Q: Which residue stands out at the site on this target, a DUF961 domain-containing protein?

A: A leucine on one of the target's loops, offering a hydrophobic side chain in a largely polar site rich in arginine.

Q: Here is the target: MIVNADITLYNRRLDKTTRQYIYKRTVLCGVHWYTDQKVAVSEKGLDSADSIKIRIPMTGRKETFLEPSEYARKEDVTGFFTASNGDVFVKGILEDEIAKESDLEKKGLLFGRILSHSDNRRGLEPHIRIGGA

And here is the starting design, an 85-residue minibinder: GLGFLRGLSPRQQRQFKSIMRIIARNGLADLTEEQLVDDVEVLEEDYGLEDFSKQAKRDIARAYQRFVRENPDLSRAAVEAFVNQ

How do they meet?

A: That leucine, target Leu124, nestles among binder Ile22, Asn26, Leu28, Asp39 and Leu43, while acidic residues on the binder's third helix pair with target Arg55 and Arg129. All structures and outcomes here are computed, with no experiment behind them. Each mutant is compared with the working design, the best binder so far.

Q: Is tryptophan in place of Asp39 likely to make the binder stickier?

A: No, it is predicted to be far less sticky. Asp39, on the third helix, lies against target Gly123 and Leu124 and hydrogen-bonds to the Leu124 backbone. The mutant cannot be placed reliably, probably because the bulky ring neither fits there nor accepts that bond.

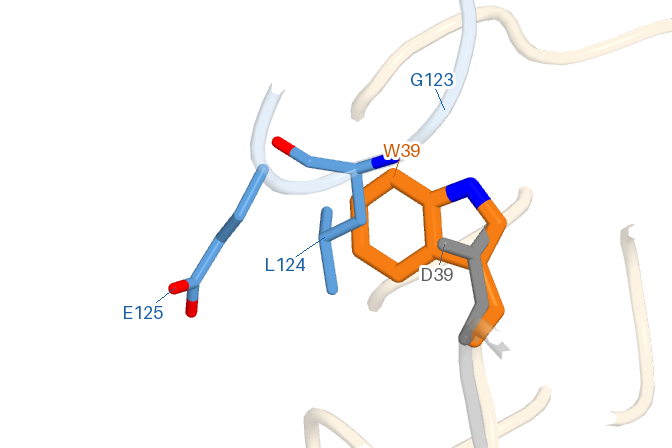
Tryptophan in place of Asp39, overlaid on the earlier pose near target Gly123, Leu124 and Glu125, with the old side chain gray, the new orange and target residues blue. Here and below, any dashes link polar atoms that lie close in one sampled model; the text follows the consensus of the predictions, so the two can differ.

Q: Could alanine in place of Glu34 weaken the interaction?

A: Unlikely; predicted binding stays similar. This third-helix glutamate forms a salt bridge with target Arg129, whereas alanine makes no lasting contact. The bridge may be dispensable because binder Asp38 also pairs with that arginine. The working design keeps Glu34.

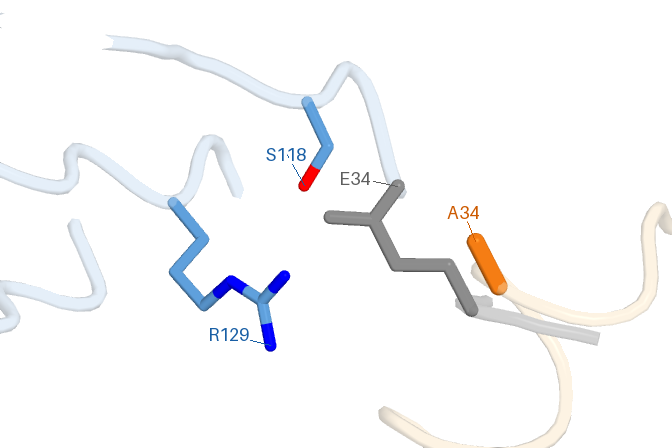
Alanine in place of Glu34, with target Ser118 and Arg129.

Q: Should I expect proline in place of Leu28 to boost binding?

A: No, expect about the same binding, so Leu28 stays. From a binder loop, leucine rests on target Gly123 and Leu124, while proline leans on target Arg122. One contact may roughly compensate for the other.

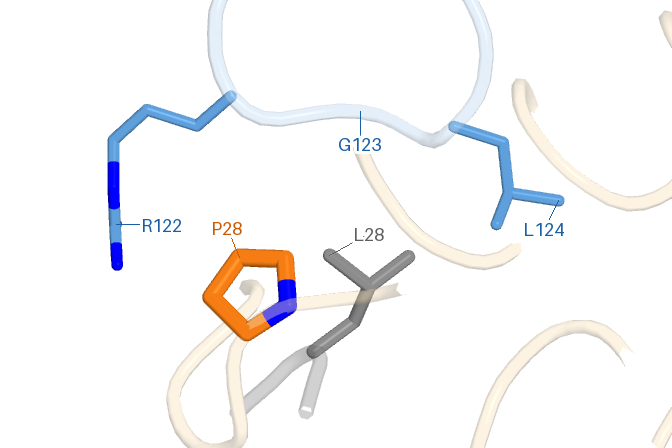
Proline in place of Leu28, with target Arg122, Gly123 and Leu124.

Q: True or false: histidine in place of Glu45 makes a weaker binder.

A: False, it is predicted to be stronger. Glu45, on the third helix, hydrogen-bonds to target His32 and pairs with target Arg55. Histidine instead packs against target Ile2 and His32 and hydrogen-bonds to the Ile2 backbone, while binder Asp46 gains contact with target Met1. That fit seems to outweigh the lost salt bridge, and His45 joins the working design.

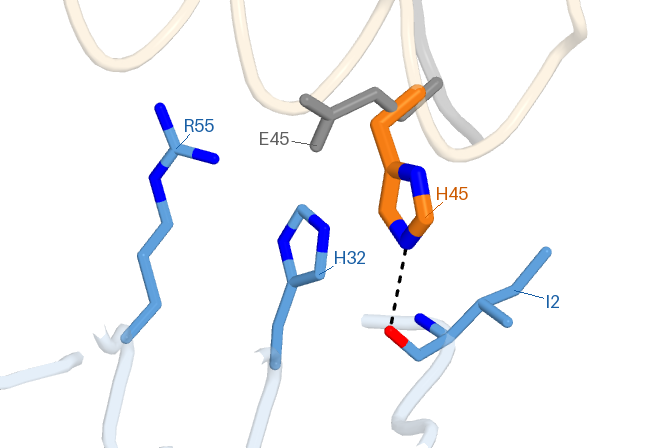
Histidine in place of Glu45, with target Ile2, His32 and Arg55.

Q: Say whether glycine in place of Glu41, together with glutamine in place of Val42, hurts or helps.

A: The pair hurts predicted binding badly, leaving no dependable pose. In the working design, Glu41 bridges to target Arg55 and Arg129, and Val42 sits against target Met1, Arg55 and Glu125. Glycine removes a charge and may loosen the third helix, while glutamine is longer and more polar than valine. Neither mutation can be blamed alone.

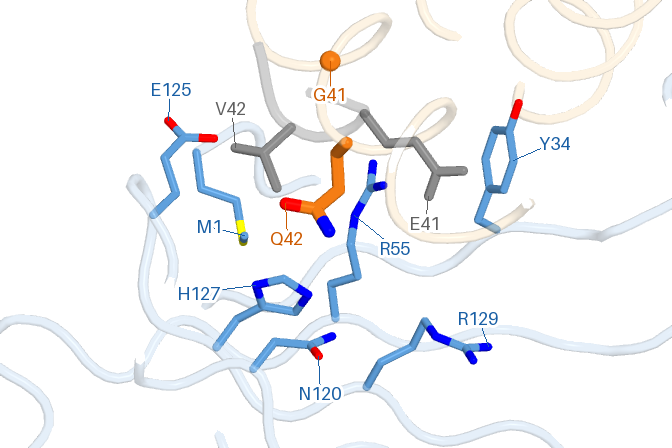
Glycine in place of Glu41 and glutamine in place of Val42, with target residues including Met1, Arg55, Glu125 and Arg129.

Q: Should I prioritize valine in place of Ile22 when choosing binders to make?

A: There is no particular reason to; computed binding is about unchanged. Either side chain reaches target Leu124 from the second helix, so isoleucine's extra carbon appears to add little. Ile22 stays.

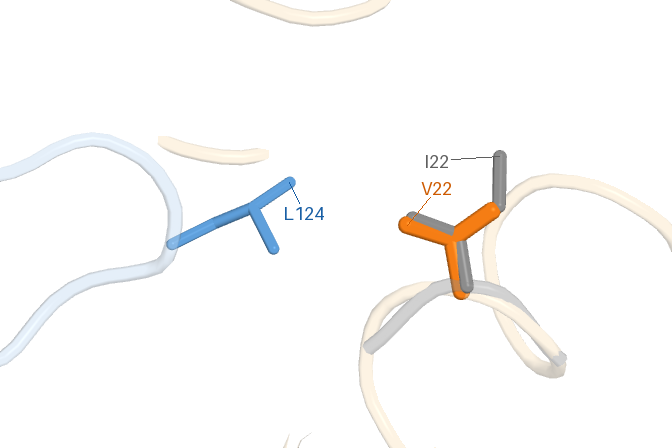
Valine in place of Ile22, with target Leu124.

Q: Is glutamate in place of Asp39 likely to make the binder stickier?

A: No, the prediction is much less sticky, with no trustworthy placement on the target. Glutamate keeps the charge but adds a carbon. Together with the tryptophan result, this suggests that bonding to the target's Leu124 backbone depends on aspartate's short reach.

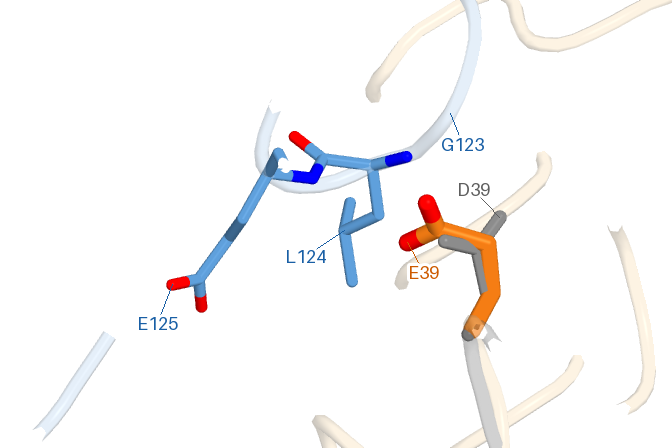
Glutamate in place of Asp39, overlaid on the earlier pose near target Gly123, Leu124 and Glu125.

Q: Could threonine in place of His45 weaken the interaction?

A: Yes, it is expected to. Threonine still touches target Ile2 and His32 but lacks histidine's hydrogen bond to the Ile2 backbone, perhaps because it is too short. His45 remains.

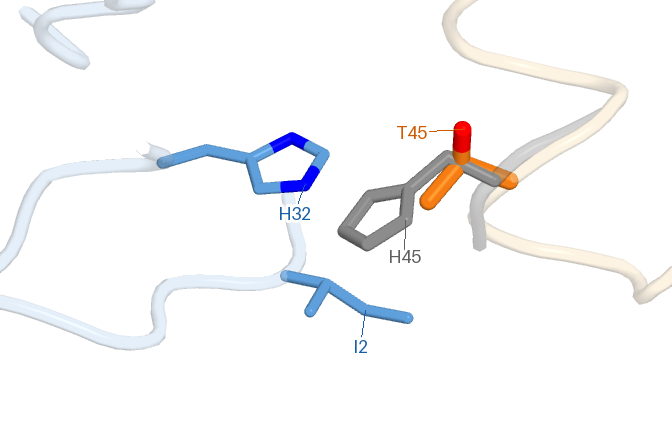
Threonine in place of His45, with target Ile2 and His32.

Q: Should I expect phenylalanine in place of Ile23 to boost binding?

A: Yes, a boost is predicted. Ile23, on the second helix, has no consistent target contact, and phenylalanine only grazes target Leu124. However, binder Gln35 now packs against target Asn120, and binder Asp39 hydrogen-bonds to it. The larger ring may act indirectly by adjusting how the helices sit. Phe23 is carried forward.

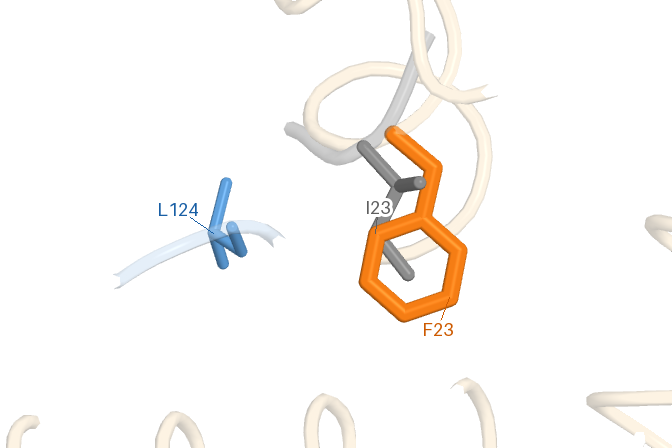
Phenylalanine in place of Ile23, with target Leu124.

Q: True or false: glycine in place of Asp30 makes a weaker binder.

A: False; modelled binding barely shifts. With either residue, this loop position only brushes target Arg122, so there seems little to lose. The working design retains Asp30.

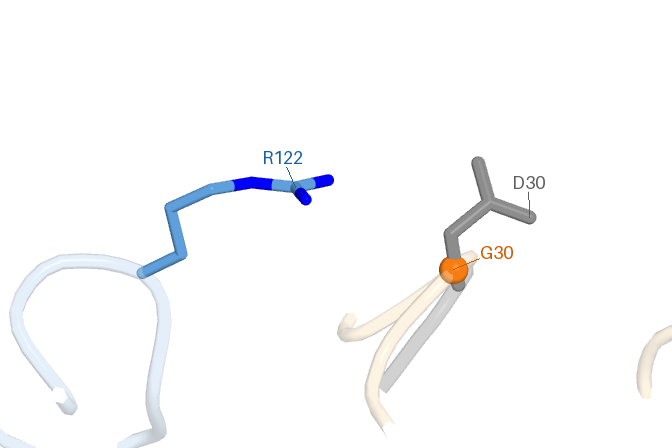
Glycine in place of Asp30, with target Arg122.

Q: Does threonine in place of Asp46 hurt or help?

A: It hurts predicted binding. Although near the like-charged target Glu125, this third-helix aspartate packs against target Met1 and hydrogen-bonds to the target's Ile2 backbone. Threonine only skims all three. Binder His45 also loses its bond to Ile2, and binder Gln35 and Asp39 lose their new contacts with target Asn120. Gains elsewhere apparently fall short: binder Asp30 pairs with target Arg122, and His45 meets target Tyr34 and Arg55.

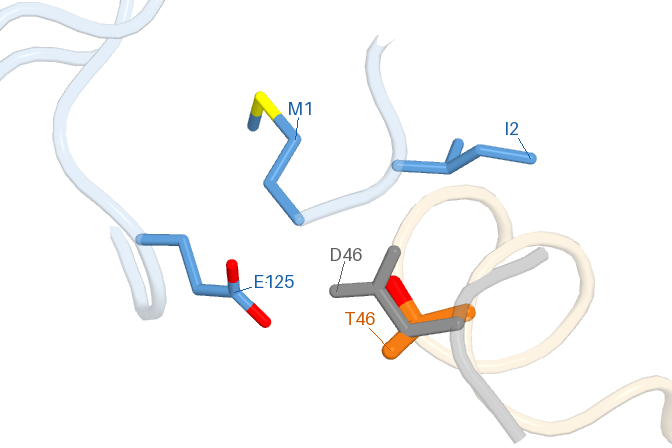
Threonine in place of Asp46, with target Met1, Ile2 and Glu125.

Q: Should I prioritize aspartate in place of Val42?

A: No, predicted binding falls sharply, and no reliable pose emerges. Valine fits against target Met1, Arg55 and Glu125. Aspartate would probably bury a charge there, close to the negative Glu125, at a cost that Arg55 does not repay.

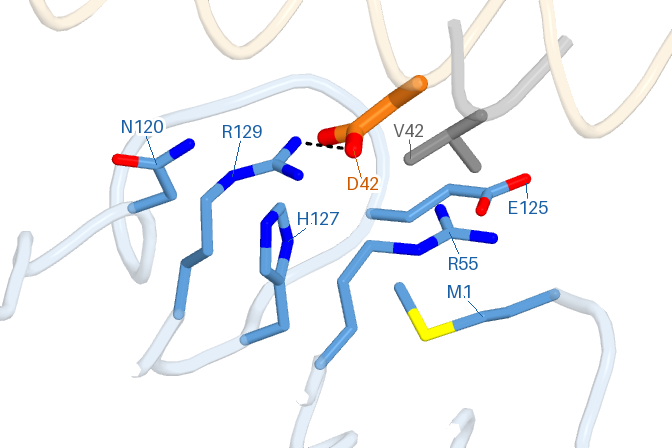
Aspartate in place of Val42, with target residues including Met1, Arg55 and Glu125.

Q: Is aspartate in place of Ala29 likely to make the binder stickier?

A: No, expect it to be less sticky. Both residues make only glancing contact with target Arg122 from a binder loop. Binder Asp30 gains a salt bridge to that arginine and binder Leu31 meets target Gly123, while binder His45 loses its packing against target Ile2. These mixed changes do not clearly explain the decline.

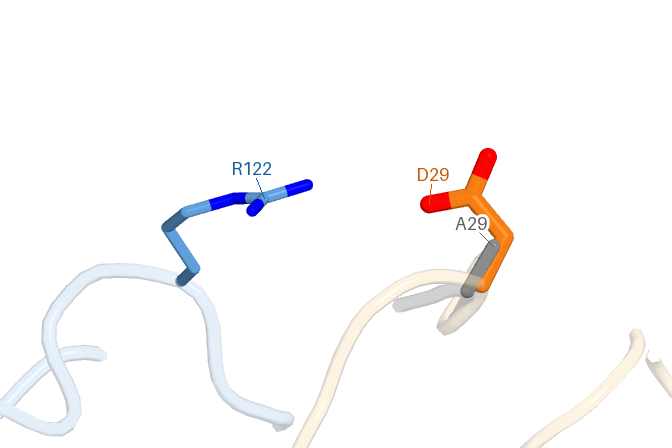
Aspartate in place of Ala29, with target Arg122.

Q: Could leucine in place of Asp38 weaken the interaction?

A: Yes, the predicted loss is large. From the third helix, Asp38 forms salt bridges with target Arg55 and Arg129 and hydrogen bonds with target Asn120 and His127. Nonpolar leucine merely rests against Asn120. Binder Glu34 and Gln35 lose contacts too, suggesting that the aspartate anchors a wider polar network.

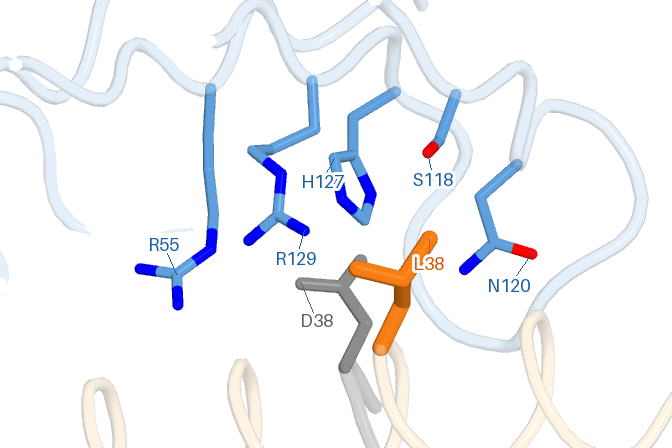
Leucine in place of Asp38, with target Arg55, Ser118, Asn120, His127 and Arg129.

Q: Should I expect valine in place of Asp46 to boost binding?

A: No, expect a steep decline. Valine gives up the packing against target Met1 and the bond to the target's Ile2 backbone, and scarcely reaches target Ile2 or Glu125. As with threonine, removing the charge repulsion seems insufficient when a short, branched side chain offers little in return.

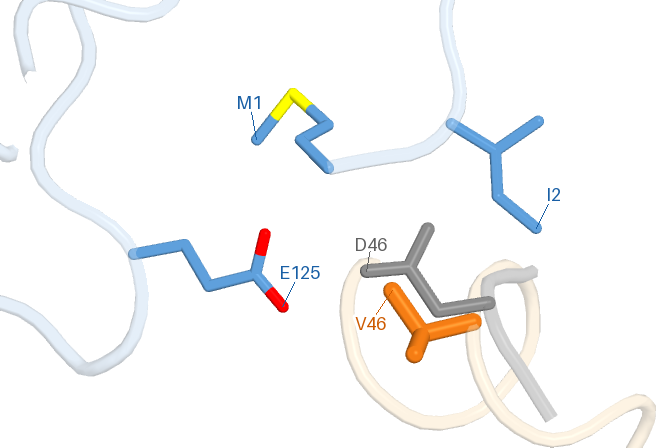
Valine in place of Asp46, with target Met1, Ile2 and Glu125.

Q: True or false: tyrosine in place of Val42 makes a weaker binder.

A: True, as modelled. Tyrosine keeps contact with target Met1 and Glu125 but trades target Arg55 for Leu124. Binder Phe23 settles against Leu124 too, and binder His45 moves from target Ile2 toward target Tyr34 and Arg55. The ring seems to be accommodated, but less comfortably than compact valine.

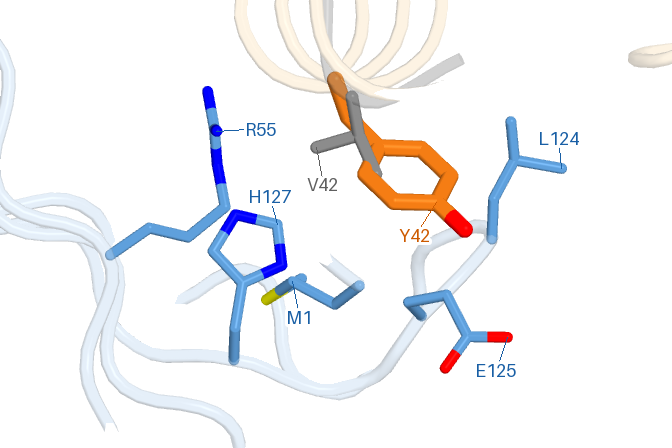
Tyrosine in place of Val42, with target Met1, Arg55, Leu124, Glu125 and His127.

Q: Say whether lysine in place of Asp46, together with proline in place of Asp51, hurts or helps.

A: The pair is predicted to help. Lysine gives up aspartate's contacts with target Met1 and Ile2 but turns the repulsion with target Glu125 into a salt bridge. Binder His45 exchanges Ile2 for target Tyr34 and Arg55, and binder Leu31 gains target Gly123. Binder position 51, in a loop, has no stable target contact either way. The salt bridge is a plausible cause, but neither mutation is seen alone. Both enter the working design.

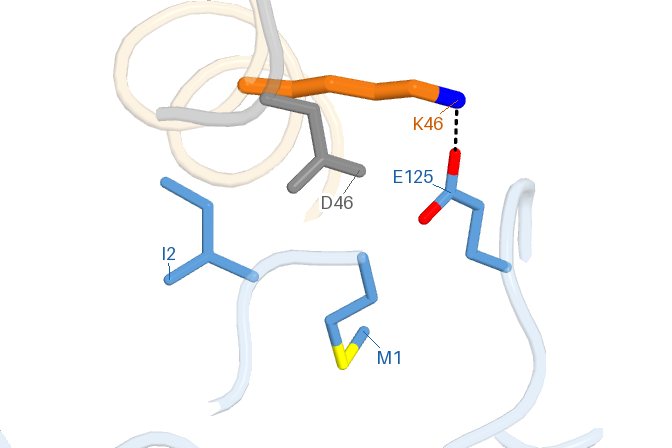
Lysine in place of Asp46, with target Met1, Ile2 and Glu125.

Q: Should I prioritize arginine in place of Asp38?

A: No, computed binding drops a long way. Aspartate's network with target Arg55, Asn120, His127 and Arg129 disappears, and the binder sits differently, with its new arginine against target Asn85 and near the like-charged target Arg12. Bulk and repulsion probably drive it from the original position.

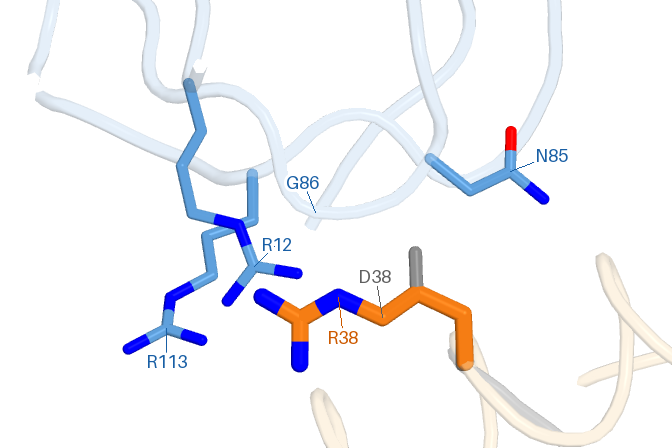
Arginine in place of Asp38, with the earlier binder overlaid on the mutant near target Arg12, Asn85, Gly86 and Arg113.

Q: Is lysine in place of Ala29 likely to make the binder stickier?

A: Yes, it is predicted to be stickier, and the working design takes Lys29. Ala29 has no persistent target contact at this stage, and lysine only brushes target Arg122, so the contacts do not explain the gain. Since aspartate here does worse, positive charge might suit this acidic stretch of the binder, but that is conjecture.

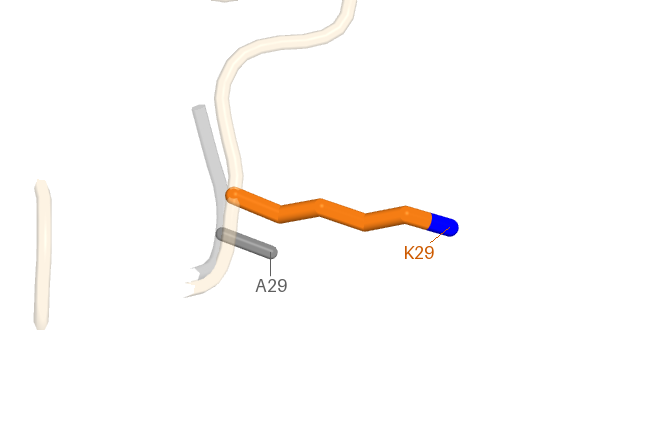
Lysine in place of Ala29, with no target residue near enough to be drawn.

Q: Which design is best overall?

A: The one carrying Phe23, Lys29, His45, Lys46 and Pro51. It is predicted to bind far better than the start, with a confidently modelled interface.

Its sequence is: GLGFLRGLSPRQQRQFKSIMRIFARNGLKDLTEEQLVDDVEVLEHKYGLEPFSKQAKRDIARAYQRFVRENPDLSRAAVEAFVNQ

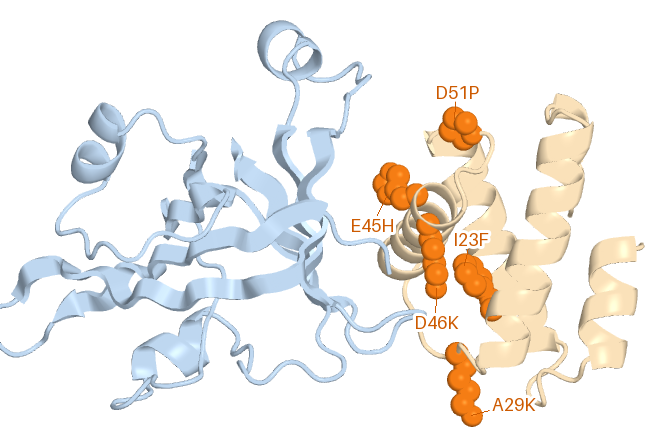
The whole final complex, with the target pale blue, the binder pale orange and side chains that differ from the start as orange spheres.

Q: What does this target want from a binder?

A: The predictions favor an interface carried by the binder's third helix. Aspartate at 38 engages target Arg55, Asn120, His127 and Arg129, aspartate at 39 bonds to the target's Leu124 backbone, and a compact, nonpolar valine suits 42. Histidine is the best residue tried at 45. Glutamate at 41 pairs with the same two arginines, and lysine at 46, accompanied by proline at 51, pairs with target Glu125, though their individual contributions are unresolved.

Around target Leu124, the favored design places hydrophobic side chains at binder positions 22, 23, 28 and 43, with phenylalanine preferred to isoleucine at 23. Lysine is favored at 29 for unclear reasons, while 22, 28, 30 and 34 each tolerate the one mutation tried.

The predictions argue against leucine or arginine at 38, larger residues at 39 even with the same charge, an acid or bulky ring at 42, glycine at 41 combined with glutamine at 42, short branched residues at 46, and aspartate at 29.